# Nanobody variants against a clostridial ParE-like toxin

The target was a protein from Clostridia containing a ParE-like toxin domain of a type II toxin-antitoxin system. Its binding site combined a helical face with a neighbouring strand.

Target sequence: MKKNYEVRLSKGAVKDLKKMETALRDFIYSKIYEIAEDPYKNERLSGSFKELRSQHSKFRGVEYRVIYYIDEQGRLIIIALVGSRENIYKELVRRL

Starting nanobody (VHH): QVQLVESGGALVQPGGSLRLSCAASGRTSDIVQVRWYRQAPGKEREWVAYILLNSGATLYEDSVKGRFTISRDDARNTVYLQMNSLKPEDTAVYYCAAQSIYNGTIRIYWGQGTQVTVSS

Predicted structure:
Amino acid sequence: MKKNYEVRLSKGAVKDLKKMETALRDFIYSKIYEIAEDPYKNERLSGSFKELRSQHSKFRGVEYRVIYYIDEQGRLIIIALVGSRENIYKELVRRL
Amino acid sequence: QVQLVESGGALVQPGGSLRLSCAASGRTSDIVQVRWYRQAPGKEREWVAYILLNSGATLYEDSVKGRFTISRDDARNTVYLQMNSLKPEDTAVYYCAAQSIYNGTIRIYWGQGTQVTVSS
């Protein structure tokens, strides 16, 4: 049985999602649903960000990333940022 | 803070049709998607279909595509699963689940399930 996790959006992730058009934002929410179903499915980042995980998806030809962290003690998933593949690393370094 | 109640499950013959309902109450304006799942005896729960409530986009699992249709009635806070051309392998308890987003918190709520049996 899969564990039941609560999901929190960081303030940055809320802003990321608010900038998106409706269809894209809906799509990303559906991908966050999949993270909650199986939080360990996605690979960890390397280097300085190895505690973070990156979910990959594609919408209308553009690759997107949802970057998140699992807090097992609190049974919590924190969505740190969302963005396109091309922009995600720059934003990750800038924010974290 | 969201409750979901499924209804409409029944015993039907192969080739028959049913419409399931997922009625939502509570903070229903925060719901952004509704999904249908099913669980047959001895099997893991599997996804059937979803509807994204802001865009209206739908997606179906391959084995039900063309036979099942998910839709909604916003006035009644209800999502439907129309099931046509039912087969014995569609026999399962059907569950709806809703993803709610409020103040940066995302929660998933589940209904109790409704039994669908397809048999002669």

All structures here were modelled, and every binding effect was a prediction drawn from them, not a measurement. Numbering runs sequentially along each chain, not by an antibody scheme.

In the starting model, the binder's CDR1, CDR2 and part of CDR3 lay against the target helix bearing Asp26, Tyr29, Ser30 and Tyr33. CDR3 also formed backbone hydrogen bonds with the target strand at Val7 and Leu9. Each trial made one replacement in the parent, meaning the best design so far, which at first was the starting nanobody.

## Trial 1: Tyr50→Arg

Binder Tyr50, in CDR2, only grazed target Ser30. Tyr50→Arg was predicted to weaken binding and was not kept. The variant could not be placed reliably on the target, and so slight an original contact did not explain the loss.

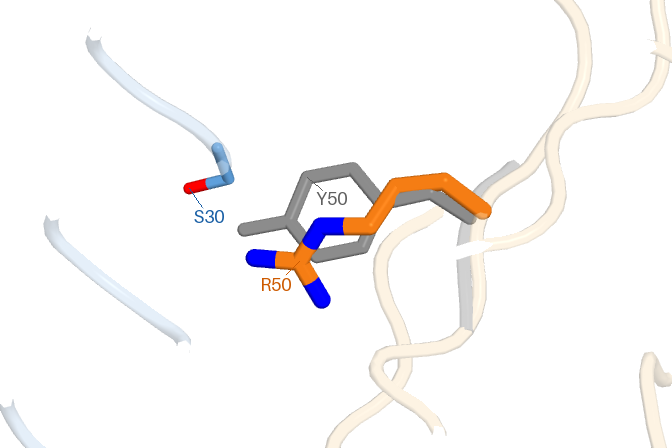
Tyr50→Arg, with the old side chain in gray, the new one in orange and target Ser30 in blue. Each close-up shows one of several predicted models, with close polar atoms joined by dashes; the text goes by what most predictions agree on, which may be fewer bonds.

## Trial 2: Gln33→Pro

Binder Gln33, in CDR1, rested against target Ser30 and Tyr33. With proline there, the modelled complex was far less stable, and the parent stayed. No dependable binding geometry emerged. Proline may have both removed the glutamine's packing and distorted the backbone.

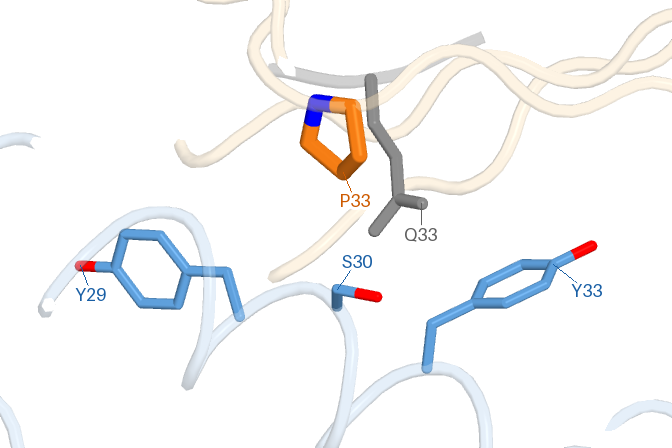
Gln33→Pro beside target Tyr29, Ser30 and Tyr33.

## Trial 3: Gln33→Tyr

Tyrosine next replaced the same glutamine, beside target Ser30 and Tyr33. This variant was predicted to bind far more loosely and was dropped. Its contacts were uncertain, but a rigid ring may not have fitted the space glutamine occupied.

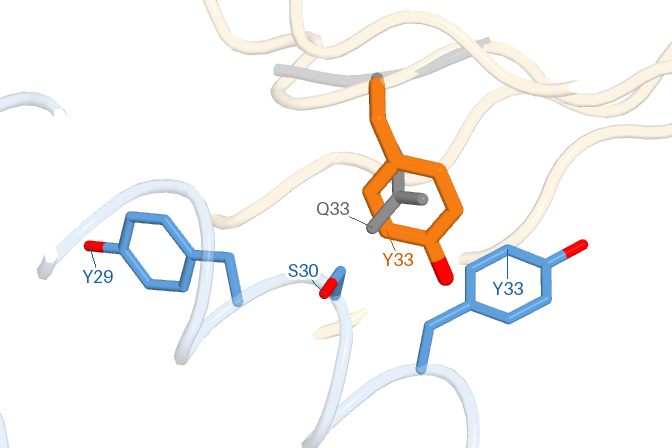
Gln33→Tyr laid onto the parent's pose, with target Tyr29, Ser30 and Tyr33.

## Trial 4: Leu52→Phe

Binder Leu52, in CDR2, lay against target Asp26. Leu52→Phe greatly weakened predicted binding, so leucine remained. The model gave no trustworthy placement. Since both residues are hydrophobic, size or shape was the likelier problem.

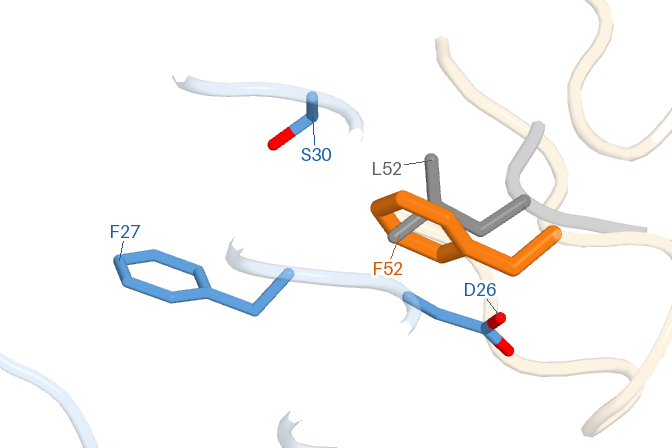
Leu52→Phe near target Asp26, Phe27 and Ser30.

## Trial 5: Arg35→Met

Binder Arg35, in CDR1, hydrogen-bonded to the backbone of target Ser30 and leaned on target Tyr33. Once the binder acquired methionine, the complex was expected to be much less stable, and the replacement was discarded. Its arrangement was unresolved. Methionine offers a long chain but no hydrogen-bond donor, suggesting that the polar tip mattered.

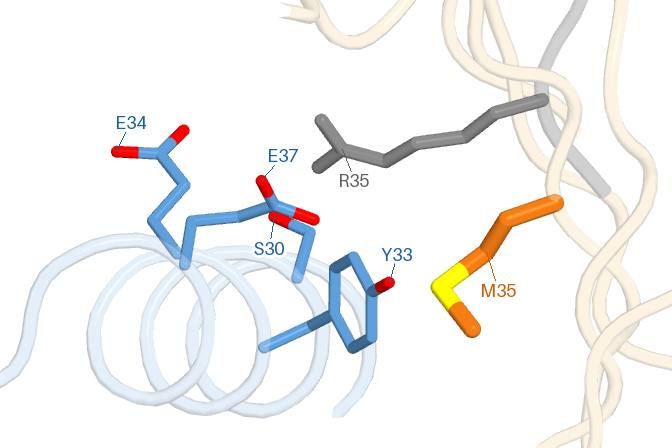
Arg35→Met with target Ser30, Tyr33, Glu34 and Glu37.

## Trial 6: Ser55→Gly

Binder Ser55, in CDR2, touched target Ala23 and Asp26, hydrogen-bonding to the latter through both backbone and side chain. The glycine variant was computed to bind much more loosely and was set aside. It had no reliable docking position. Losing the hydroxyl and loosening the loop probably undermined the hold on target Asp26.

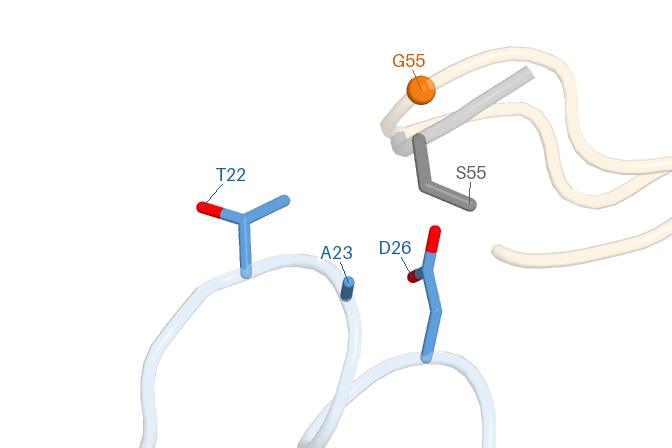
Ser55→Gly laid onto the parent's pose, with target Thr22, Ala23 and Asp26.

## Trial 7: Gly104→Asp

Binder Gly104, in CDR3, shared a backbone hydrogen bond with target Leu9. Gly104→Asp sharply weakened modelled binding, and the parent stood. New contacts could not be assigned. A carboxylate may have been costly to bury beside the target's hydrophobic Leu9 and Val14.

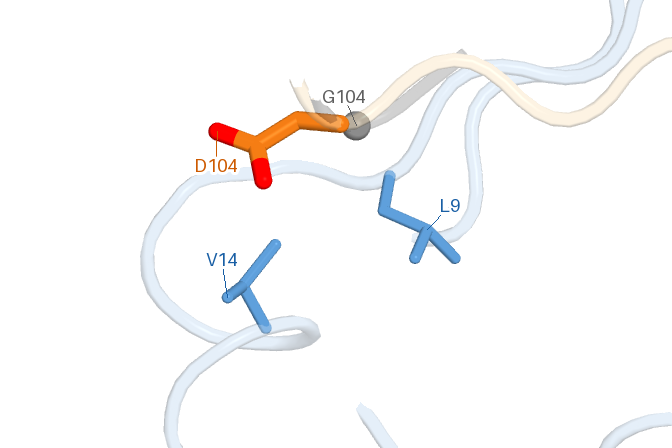
Gly104→Asp beside target Leu9 and Val14.

## Trial 8: Arg35→Glu

This replacement reversed the charge of binder Arg35, which contacted the target's Ser30 backbone and Tyr33. The resulting complex was predicted to be far less stable, so arginine stayed. The binding mode was uncertain. Glutamate could not donate the original hydrogen bond, and nearby target Glu34 and Glu37 may have repelled it.

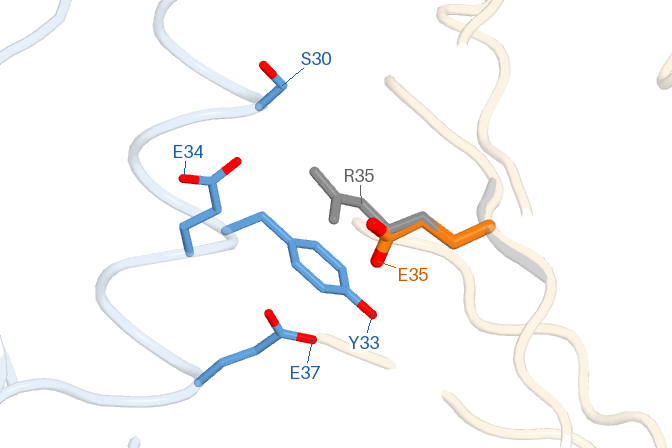
Arg35→Glu laid onto the parent's pose, with target Ser30, Tyr33, Glu34 and Glu37.

## Trial 9: Thr105→Pro

Binder Thr105, in CDR3, lightly brushed target Glu6, Val7 and Arg8. With proline, the binder was expected to hold the target far more loosely, and the variant was dropped. No convincing complex emerged. Proline may have disturbed the backbone pairing that the residues on either side made with the target strand.

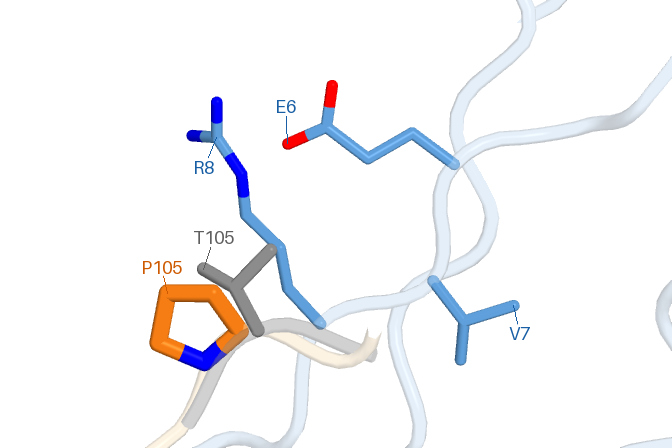
Thr105→Pro alongside target Glu6, Val7 and Arg8.

## Trial 10: Leu52→Arg

Arginine put a positive charge where binder Leu52 had met target Asp26. The replacement greatly weakened computed binding and was not carried forward. The model was too uncertain to show a salt bridge. The long side chain probably fitted poorly, whatever attraction its charge offered.

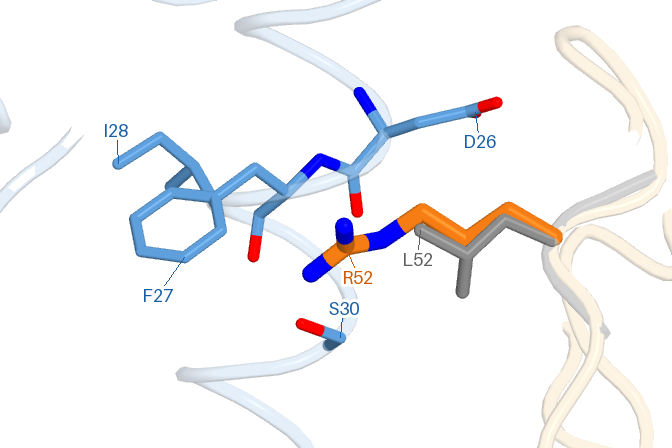
Leu52→Arg laid onto the parent's pose, with target Asp26, Phe27, Ile28 and Ser30.

## Trial 11: Leu53→His

Binder Leu53, in CDR2, made only glancing contact with target Asp26. With histidine, the modelled complex was about as stable as before, and the parent was retained. Histidine likewise just skimmed target Asp26, suggesting that neither side chain contributed much.

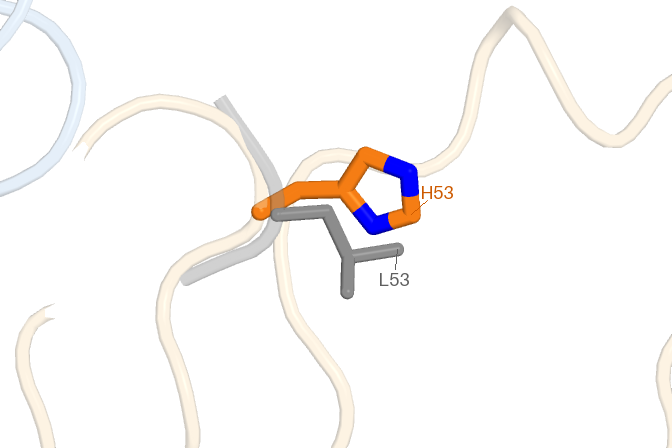
Leu53→His, with no target residue close enough to be drawn.

## Trial 12: Gln33→Leu

Leucine offered a nonpolar group of similar size in place of binder Gln33, against target Ser30 and Tyr33. The variant was predicted to bind much more loosely and was discarded. Its position on the target was unclear. The site may have needed glutamine's polar amide or its slimmer reach.

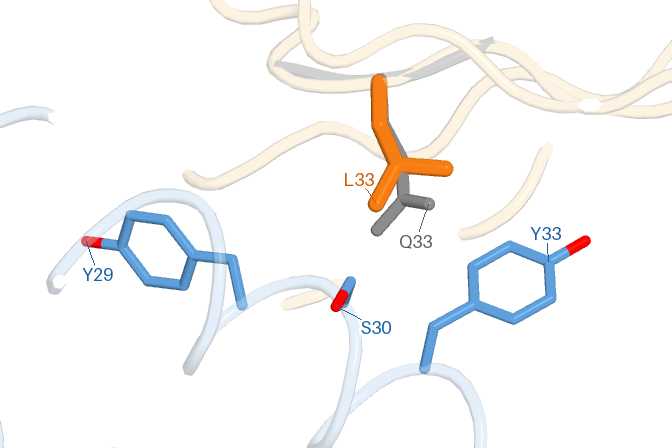
Gln33→Leu laid onto the parent's pose, with target Tyr29, Ser30 and Tyr33.

## Trial 13: Arg35→Trp

Tryptophan replaced binder Arg35, the partner of the target's Ser30 backbone and Tyr33. This severely weakened predicted binding, leaving the parent in place. No contacts could be trusted. The bulky ring presumably could not reproduce arginine's reach and hydrogen-bond geometry, and it lacked the positive charge.

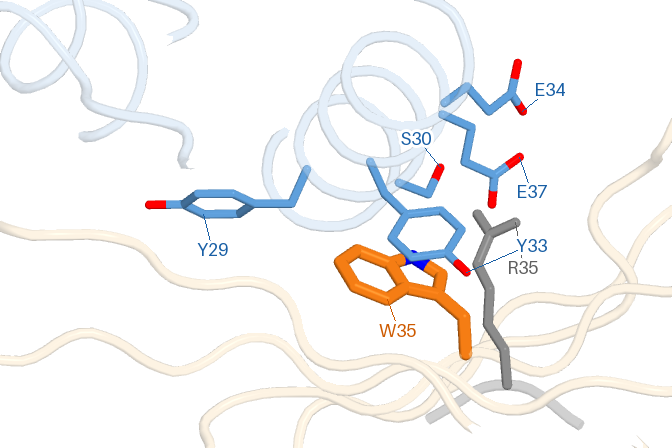
Arg35→Trp among target Tyr29, Ser30, Tyr33, Glu34 and Glu37.

## Trial 14: Gln33→Glu

Glutamate exchanged the amide of binder Gln33, next to target Ser30 and Tyr33, for a carboxylate. The complex was computed to be less stable, and glutamine stayed. Although placement was again unreliable, the loss was smaller than with proline, tyrosine or leucine. That suggested glutamine's shape mattered, with the neutral amide adding something further.

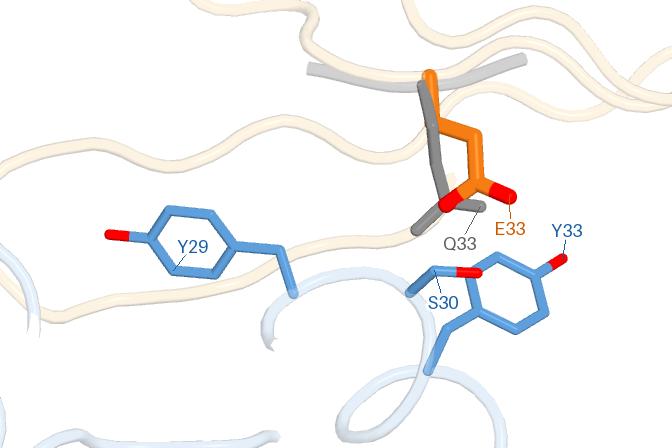
Gln33→Glu beside target Tyr29, Ser30 and Tyr33.

## Trial 15: Leu52→Ser

Small, polar serine replaced binder Leu52 against target Asp26. This binder was expected to attach far more loosely and was not kept. It lacked a well-defined bound position. A hydroxyl apparently could not make up for leucine's packing surface.

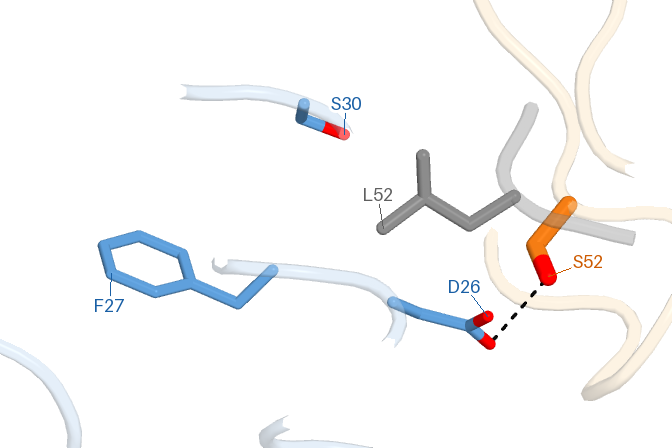
Leu52→Ser near target Asp26, Phe27 and Ser30.

## Trial 16: Leu52→Gly

Glycine removed the side chain with which binder Leu52 touched target Asp26. Predicted binding weakened greatly, and the parent remained. The geometry was again unresolved. With larger and smaller residues both faring badly, this position seemed to require leucine's particular size and shape.

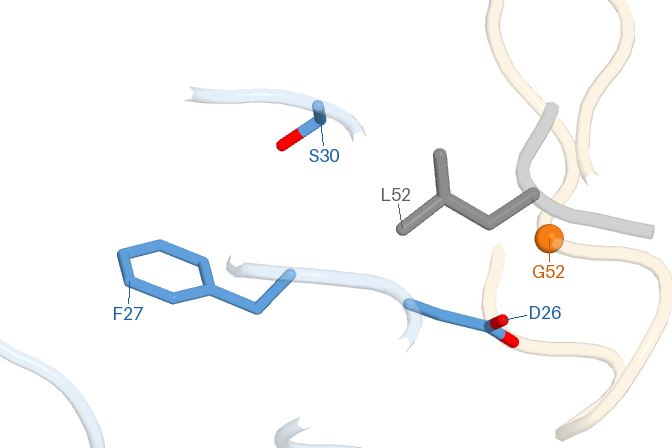
Leu52→Gly near target Asp26, Phe27 and Ser30.

## Trial 17: Gly104→Ala

Alanine added a methyl group at binder Gly104, whose backbone paired with target Leu9. With this replacement, the modelled complex was far more stable, and the variant became the parent. Ala104 kept the backbone hydrogen bond, while binder Ile106 gained contact with target Tyr29. The methyl group may have steadied CDR3 in its bound shape without aspartate's charge or bulk.

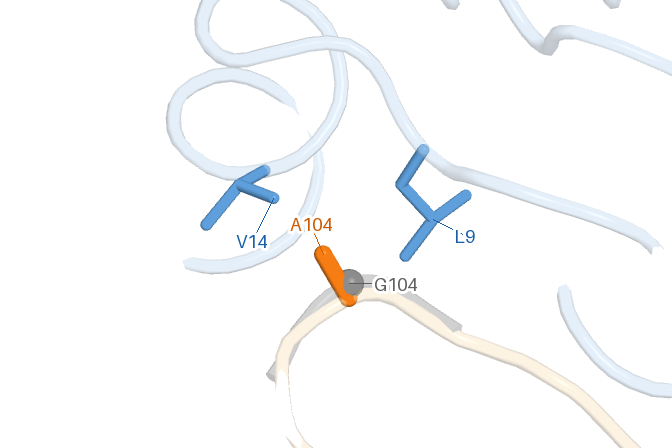
Gly104→Ala beside target Leu9 and Val14.

## Trial 18: Thr58→Ile

Binder Thr58, in CDR2, had no persistent target contact. The isoleucine variant was predicted to bind more tightly than the Ala104 parent, and both replacements were carried forward. Ile58 made no lasting contact either, so the contacts did not explain the gain, though an indirect effect on CDR2 was possible.

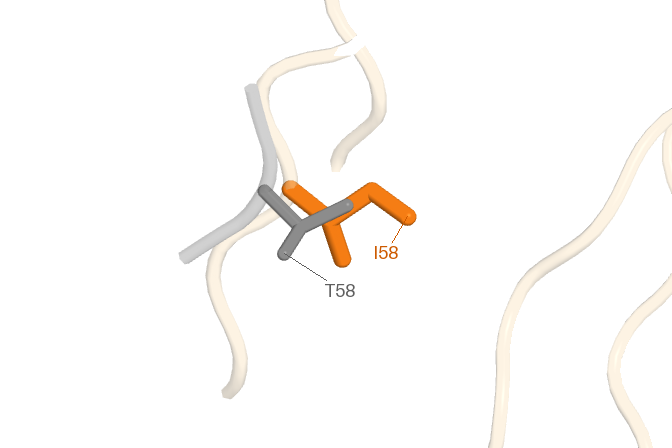
Thr58→Ile, with no target residue close enough to be drawn.

## Trial 19: Ile101→Val

Binder Ile101, in CDR3, sat against target Tyr29. Ile101→Val strengthened predicted binding and was kept. Valine preserved that contact with one carbon fewer, perhaps letting the loop settle more comfortably around the ring, although the contacts alone did not show why.

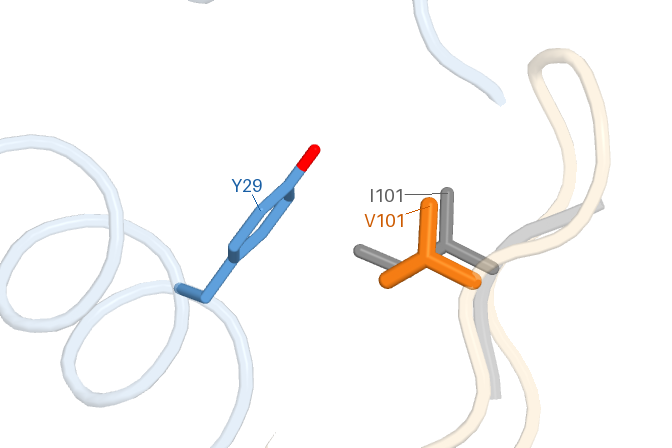
Ile101→Val against target Tyr29.

## Thr58→Ile + Ile101→Val + Gly104→Ala

The best design in the series combined these three replacements. It was predicted to bind far better than the starting nanobody, and its interface was modelled with confidence.

Final sequence: QVQLVESGGALVQPGGSLRLSCAASGRTSDIVQVRWYRQAPGKEREWVAYILLNSGAILYEDSVKGRFTISRDDARNTVYLQMNSLKPEDTAVYYCAAQSVYNATIRIYWGQGTQVTVSS

In this model, binder Ala104 also nestled against target Leu9, and binder Ile106 bridged strand and helix by touching target Val7, Leu9, Tyr29 and Ile32. Other added packing included binder Leu52 with target Ser30, binder Thr105 with target Glu6, and binder Trp110 with target Met1. Only the Ile106 contact with target Tyr29 was traced to a single replacement.

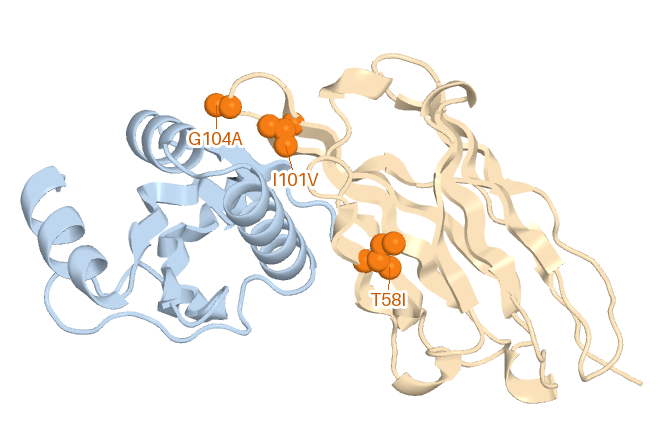
The final complex, with the target in pale blue, the binder in pale orange and the side chains of binder Ile58, Val101 and Ala104 as orange spheres.

## What this target wanted from a binder

Along the helix, the predictions favored a neutral glutamine at binder position 33 and an arginine at 35, both against target Tyr33, with the arginine bonding to the target's Ser30 backbone. Around target Asp26, they favored a medium-sized aliphatic leucine at binder position 52 and a hydrogen-bonding serine at 55.

In CDR3, they favored a backbone able to pair with the target strand, a small uncharged alanine at 104 and a compact valine at 101. Away from the main contacts, isoleucine was preferred to threonine at binder position 58, while 53 accepted leucine or histidine. Binder Tyr37, Asn54 and Gln99 supplied further hydrogen bonds, Val32, Ile106 and Ile108 supplied hydrophobic packing, and Arg107 formed a salt bridge with target Glu6, but none of these was varied.

The predictions argued against proline at binder positions 33 and 105, negative charge at 33, 35 and 104, aromatic or nonpolar substitutes at 33 and 35, resizing 52, glycine at 55 and arginine at 50. At this interface, they favored preserving the polar contacts and adjusting CDR3 by as little as a methyl group.